The target, a thioredoxin-dependent peroxiredoxin from Actinomycetes: MYFYPAASTPGCTKEACDFRDNLAELNEAGLDVVGISPDKPEKLAKFRDKEGLTFPLLSDPDRSVLEAWGAYGEKTMYGKTVQGVIRSTFVVDEKGKIEVAQYNIRATGHVAKLRRDLSV

The starting design, a 70-residue minibinder: SISEKIELYEKKLYKYVKERGEIVKKVREKAKNATPEEKEKAYKELEKGRIPIKMIRILIRKIRALFAQQ

Modelled complex:
Amino acid sequence: MYFYPAASTPGCTKEACDFRDNLAELNEAGLDVVGISPDKPEKLAKFRDKEGLTFPLLSDPDRSVLEAWGAYGEKTMYGKTVQGVIRSTFVVDEKGKIEVAQYNIRATGHVAKLRRDLSV
Amino acid sequence: SISEKIELYEKKLYKYVKERGEIVKKVREKAKNATPEEKEKAYKELEKGRIPIKMIRILIRKIRALFAQQ
């Protein structure tokens, strides 16, 4: 499960495409992928079609899920404190335990690092 | 249509993820300003959630199967 700020932006596109490109290997290792953002369903449908994404993209326009998981709040951008989506990734096991909780991640290289950290 | 089925399953998946999120929020609130021992106890409650993680995995996999039909 991963949270990202906005569909169709360079960082979010790179992250989604990296998940897409690694999806078969992740699924073979028993990992399923779902992405969540505050974008409306129509924007997510366009994003999915344009980038050829083959995993669920969930719309959280009121940010209730983002806030519940700690993926929305204060962040520093160019020396300023703002409210925004905190790019994050959670790996949840079949019992509901959170095996991995990573906040404030960088989009570039994230999926490769996640696979290395999980030995998958 | 396949696209309409995918959207319907995503709406169902969102409901379960949202319900799971409410449990996570309560656990995070209990863990706030807590000792390491209290944090560990609070996070173990995630294993007692009301919503089976099985349903979330099933719905993700159903959506994936629909993409494979496109």
């Amino acid at each position: 499960m991963y949270f990202y700020p906005a569909a169709s932006t360079p960082g979010c596109t790179k992250e989604a495409c990296d998940f897409r490109d690694n999806l078969a290997e992740l699924n073979e290792a028993g990992l399923d992928v779902v992405g969540i953002s505050p974008d409306k369903p129509e924007k997510l449908a366009k994003f999915r079609d344009k980038e050829g994404l083959t995993f669920p993209l969930l719309s959280d326009p009121d940010r209730s899920v983002l806030e519940a998981w700690g993926a929305y709040g204060e962040k520093t951008m160019y020396g300023k404190t703002v409210q925004g989506v905190i790019r994050s990734t959670f790996v949840v096991d079949e019992k509901g335990k959170i095996e991995v909780a990573q906040y404030n991640i960088r989009a570039t290289g994230h999926v490769a690092k996640l696979r290395r950290d999980l030995s998958v | 249509s396949i696209s309409e089925k995918i959207e319907l399953y995503e709406k169902k998946l969102y409901k379960y993820v949202k319900e799971r999120g409410e449990i996570v929020k309560k656990v995070r609130e209990k863990a706030k300003n807590a000792t390491p021992e209290e944090k560990e106890k609070a996070y173990k409650e995630l294993e007692k959630g009301r919503i089976p993680i099985k349903m979330i995995r099933i719905l993700i996999r159903k959506i994936r199967a629909l993409f494979a039909q496109q």

The site centred on the target's hydrophobic P56 and L58, with V65, W69 and I98 to one side and the charged D32 and R48 nearby. The binder laid two helices across it, making contact from E10 to R28 on the first and from L46 to F67 on the second. All structures and binding effects here were computed, not measured. Each mutant was made from, and compared with, the best design so far, called the template.

The first mutant combined E10N, V24I and R64L. E10 had formed a salt bridge with target R48, V24 had rested on target W69, and R64 had hydrogen-bonded to target N27 and T54. This mutant was predicted to bind more weakly than the template. I24 kept its contact, but N10 lost the bridge and L64 only grazed the target. Leucine's side chain cannot hydrogen-bond, which may explain part of the drop.

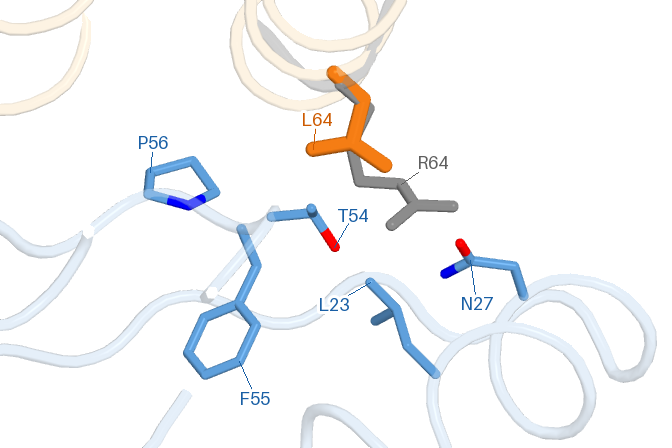
R64L beside target N27, T54 and F55, with the old side chain gray, the new one orange and target residues blue. The close-ups each come from a single predicted structure, whose polar contacts are dashed; the discussion ignores those that don't recur across predictions.

Next came Y14W and F67V. Y14 had hydrogen-bonded to target D60 and touched L58, S59 and V65, while F67 lay against target R48, T54 and F55. The model expected binding to hold about level, so the template stayed. W14 kept D60 and V65, suggesting that another aromatic hydrogen-bond donor could serve. V67 reached only R48.

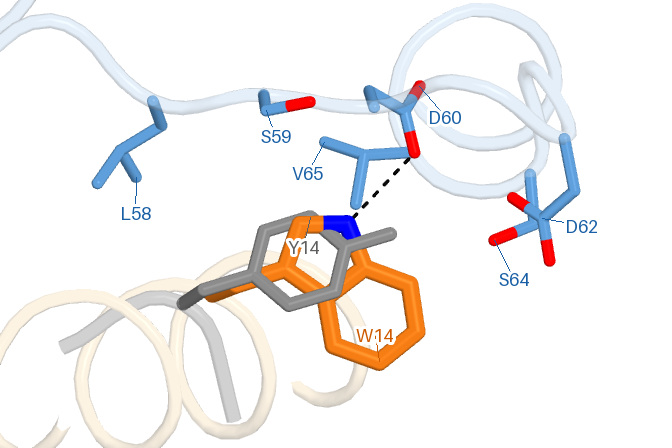
Y14W near target L58, D60 and V65.

S3E, F67L and A68K changed that same phenylalanine and two residues without steady contacts. Predicted engagement of the target intensified, and this mutant became the template. L67 kept all of phenylalanine's partners, K68 reached target T54, and E3 made no steady contact. The longer side chain at 68 may have extended the interface, though no substitution was tested alone.

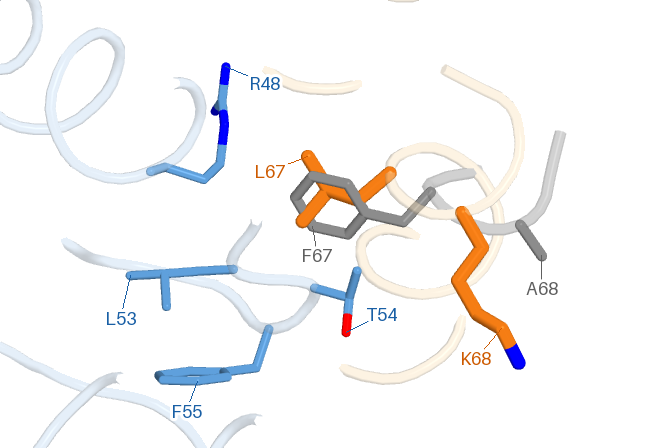
F67L and A68K by target R48, T54 and F55.

E10L, K12E and K26E replaced the glutamate paired with target R48 and two lysines lacking steady contacts. Computed affinity stayed roughly level, and the template was kept. L10 lay against target P56, while E12 and E26 stayed clear. Hydrophobic contact may have made up for the missing salt bridge.

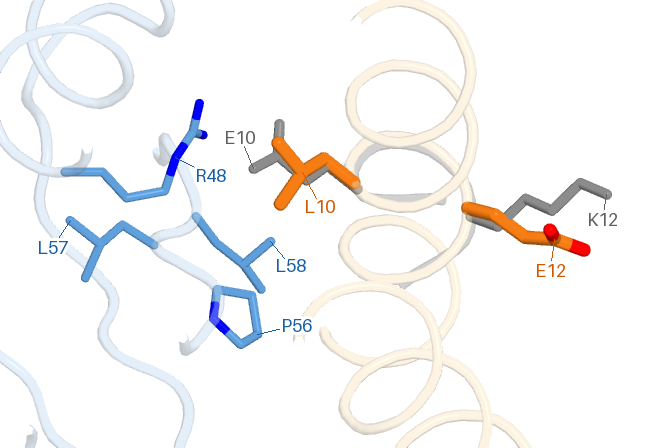
E10L and K12E, with target R48, P56 and L58.

In the mutant with I6V, E47L and I63K, the outgoing I6 and E47 had only brushed target R48 and K95, whereas I63 had sat on target P56. Modelling suggested much poorer binding. L47 found target I98, but K63 brought a positive charge close to target R48, and the binder's E10 lost its bridge there. Repulsion plausibly contributed.

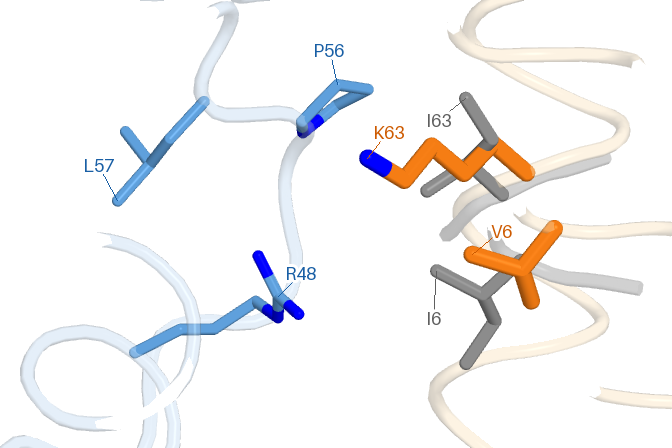
I63K and I6V near target R48 and P56.

R28F and L46N replaced an arginine that hydrogen-bonded to the backbone of target E67 and A68, and a leucine resting on target I98. The binder's predicted hold loosened. F28 touched only target G70, and N46 nothing steadily. Backbone carbonyls at the end of a helix welcome hydrogen-bond donors, so phenylalanine was probably a poor match.

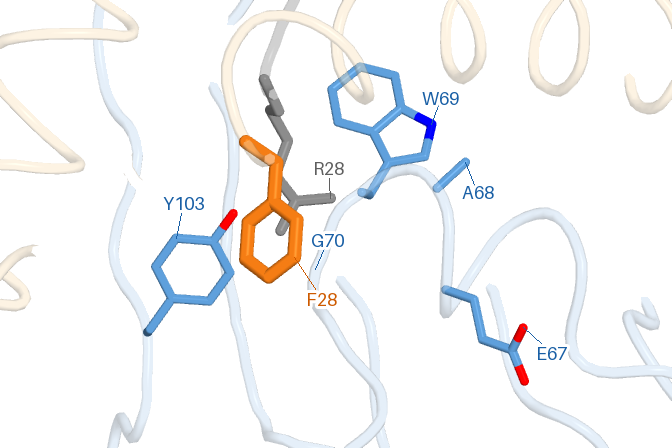
R28F beside target E67, A68, W69 and G70.

Y14N, V17L and R61Y followed. Y14 had contacted target D60 and V65, V17 had touched target M1 and L58, and R61 had formed a salt bridge with target D32. The mutant was predicted to bind less strongly. N14 shifted to target L58 and S59, L17 lost L58, and Y61 had no steady partner. Losing the contacts with both aspartates may have mattered.

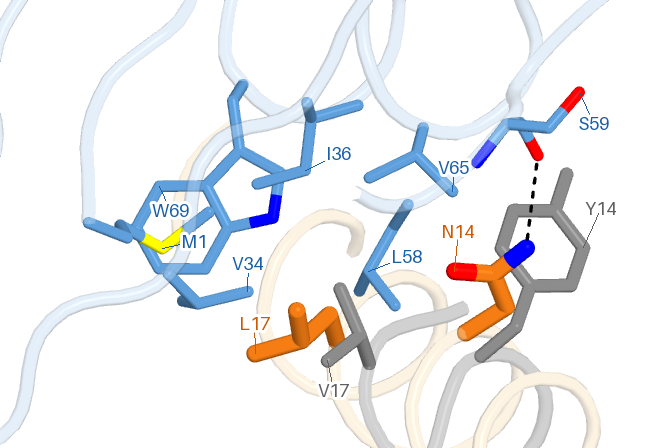
V17L and Y14N among target M1, L58, S59 and V65.

R28K and R61W exchanged the arginines that held the target's E67–A68 backbone and D32. The model expected binding to fall. K28 hydrogen-bonded to target W69 and Y103 instead, and W61 hydrogen-bonded to D32 without pairing charges. Substitute hydrogen bonds apparently did not make up for the two arginines.

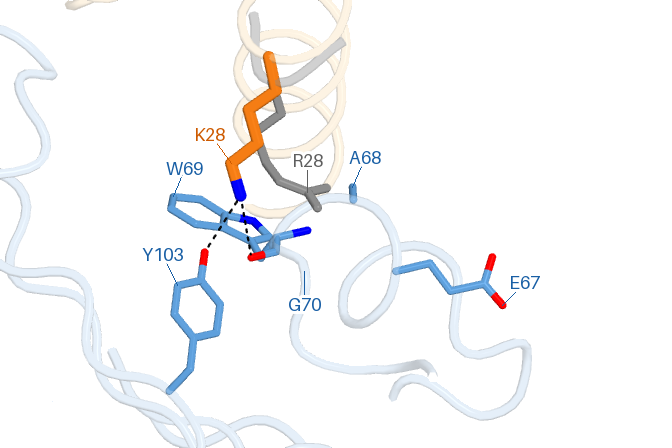
R28K with target E67, A68, W69 and Y103.

I6S and I53H altered one isoleucine at the fringe of target R48 and another against target E94 and G96. Modelled engagement waned. S6 made no steady contact and H53 kept the same partners, so the contacts offered little explanation.

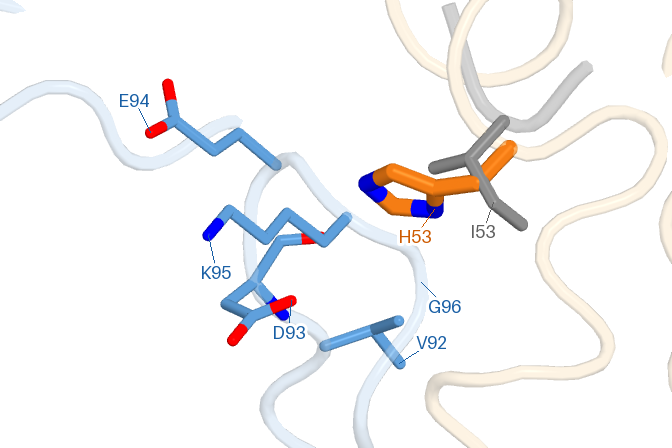
I53H by target V92, E94 and G96.

L13F, K18F and V24N changed residues lying on target P56 and L58, on V65 and on W69, respectively. Predicted affinity sank far below the template's. F13 moved to target V34, F18 touched target S64 and V65, and N24 only skimmed W69. The ring at 13 may have fitted poorly, and polar asparagine was an unlikely partner for a hydrophobic patch.

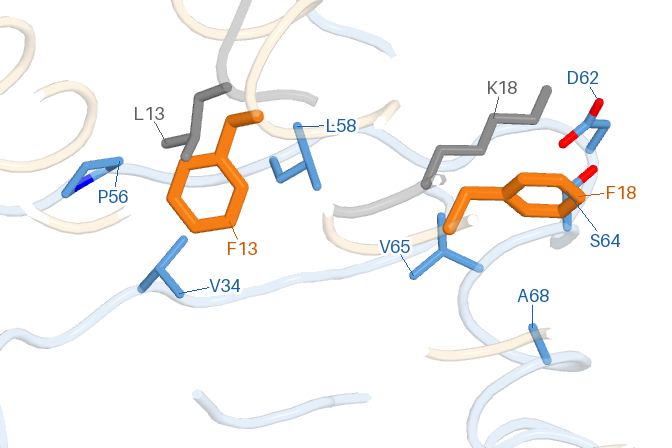
K18F and L13F, with target V34, P56, L58 and V65.

Then came R20M and A31V. R20 had lain against target W69 and hydrogen-bonded to the backbone of G96, while A31 had no steady contact. The calculations suggested better binding, and the mutant became the template. M20 touched both residues without the hydrogen bond, and V31 stayed clear. The binder's I53 also gained target V92, and its I60 gained target V33. An uncharged, flexible side chain may suit the surface beside W69, though V31 could have helped indirectly.

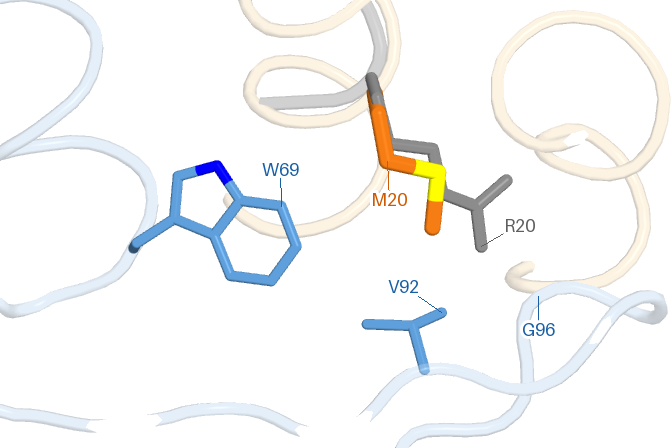
R20M near target W69, V92 and G96.

E10D, L46N and R61H changed the partners of target R48, I98 and D32. The modelled hold on the target loosened. Both salt bridges vanished, although H61 hydrogen-bonded to D32, and N46 traded I98 for the target's G96 backbone. Since the bridge at 10 had seemed dispensable, the other two substitutions were likelier causes.

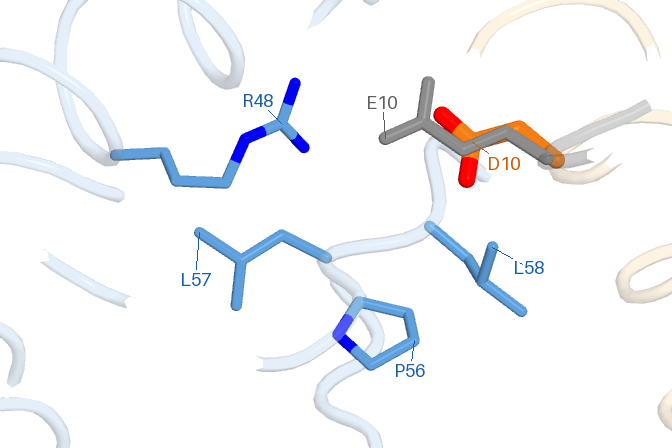
E10D beside target R48, P56 and L58.

K18Y, K25L and L46A replaced residues touching target V65, A68 and I98. This mutant was predicted to bind far more weakly. Y18 lay on target S64 and V65, L25 scarcely reached A68, and A46 had no steady contact. Alanine was probably too short, and an aromatic at 18 again accompanied a large loss.

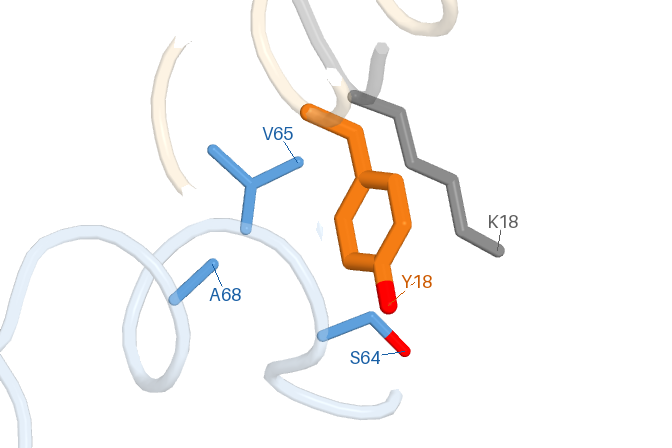
K18Y by target S64, V65 and A68.

E47G and R64G removed one side chain that grazed target K95 and another that hydrogen-bonded to target N27 and T54. The model expected binding to fall steeply. Neither glycine made more than glancing contact. Besides losing arginine's bonds, the second helix may have been destabilized, since glycine favors flexibility.

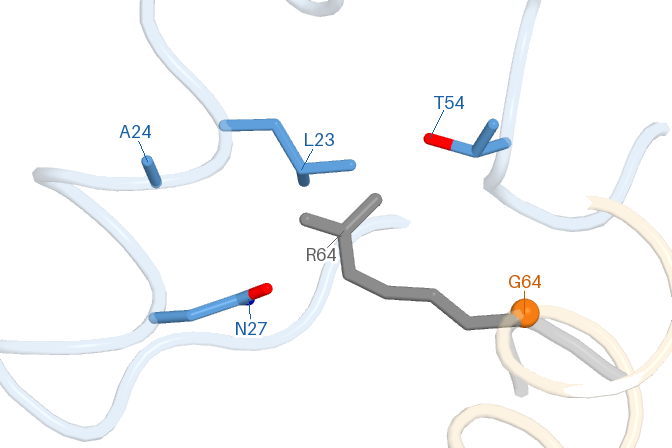
R64G with target L23, N27 and T54.

L46A, I53S and I63V shrank side chains resting on target I98, on V92 and E94, and on P56. Computed engagement waned sharply. A46 lost its contact, S53 hydrogen-bonded to the backbone of target E94 and G96, and V63 stayed on P56. The new bonds apparently could not repay the lost hydrophobic bulk.

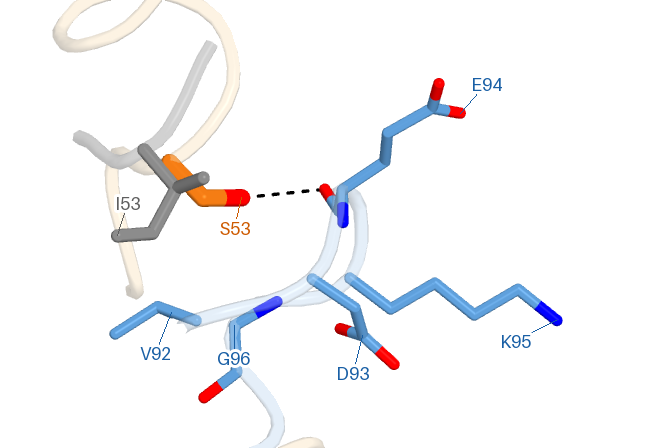
I53S beside target V92, E94 and G96.

L13V and R28Q shortened the leucine spanning target P56 and L58 and the arginine bonded to the target's E67–A68 backbone. Predicted affinity dropped below the template's. V13 kept only L58, and Q28 merely brushed target A68 and Y103. Both probably lacked the necessary reach.

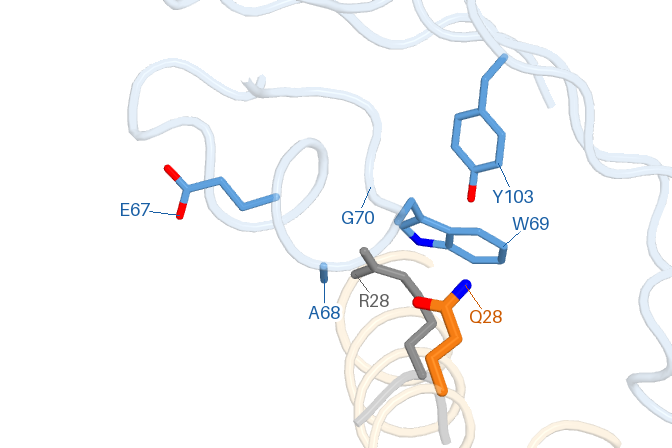
R28Q near target E67, A68 and Y103.

E3Q, L13R and R61Q came next. In this template E3 formed a salt bridge with target R48, L13 covered target P56 and L58, and R61 paired with target D32. Modelling suggested far poorer binding. No reliable pose emerged, so new contacts could not be read, but putting a charge on the hydrophobic centre while removing two salt bridges was a plausible cause.

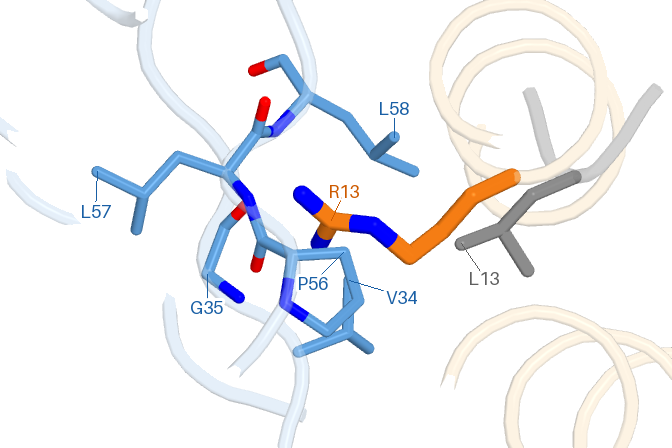
L13R, laid onto the template's pose, by target V34, P56 and L58.

R61I and I63M changed the partners of target D32 and P56. The predicted hold loosened greatly. I61 made no steady contact, while M63 stayed on P56, and the binder's V17, M20 and V24 each lost a contact. The missing salt bridge may have combined with a shift in how the helices sat.

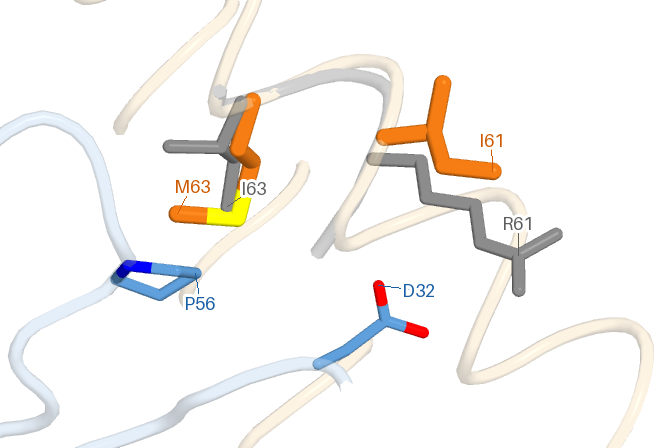
I63M and R61I, with target D32 and P56.

The best design overall carried S3E, R20M, A31V, F67L and A68K. It was predicted to bind far better than the starting design, with a confidently modelled interface.

Its sequence: SIEEKIELYEKKLYKYVKEMGEIVKKVREKVKNATPEEKEKAYKELEKGRIPIKMIRILIRKIRALLKQQ

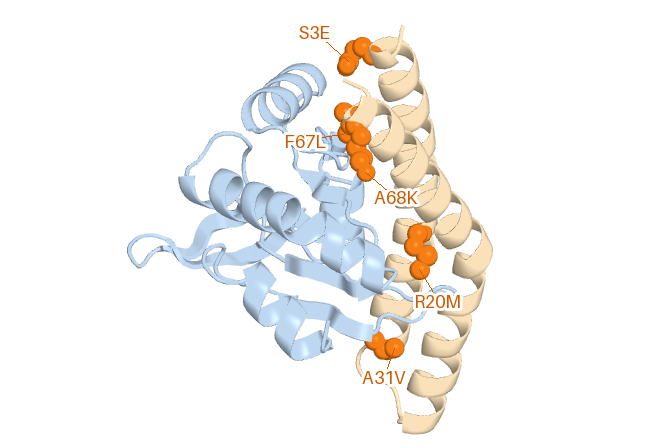
The final complex, with the target pale blue, the binder pale orange and side chains changed from the start as orange spheres.

Substitutions always came in groups, so the lessons for single positions are inferences. The predictions favored an aliphatic core, with the binder's L13 and I63 on target P56, L13 and V17 on target L58, M20 and V24 on target W69, L46 on target I98, and I53 on target V92. Around it they favored arginines: R28 for the target's E67–A68 backbone, R61 for target D32, and R64 for target N27 and T54. Binder position 14 suited an aromatic donor facing target D60, and L67 with K68 suited the edge at target T54. Position 10 tolerated leucine as well as glutamate.

The predictions argued against shrinking the core residues or making them polar, replacing those three arginines, putting aromatics at 13 or 18, introducing glycines into the second helix, and placing a positive charge at 63, close to target R48.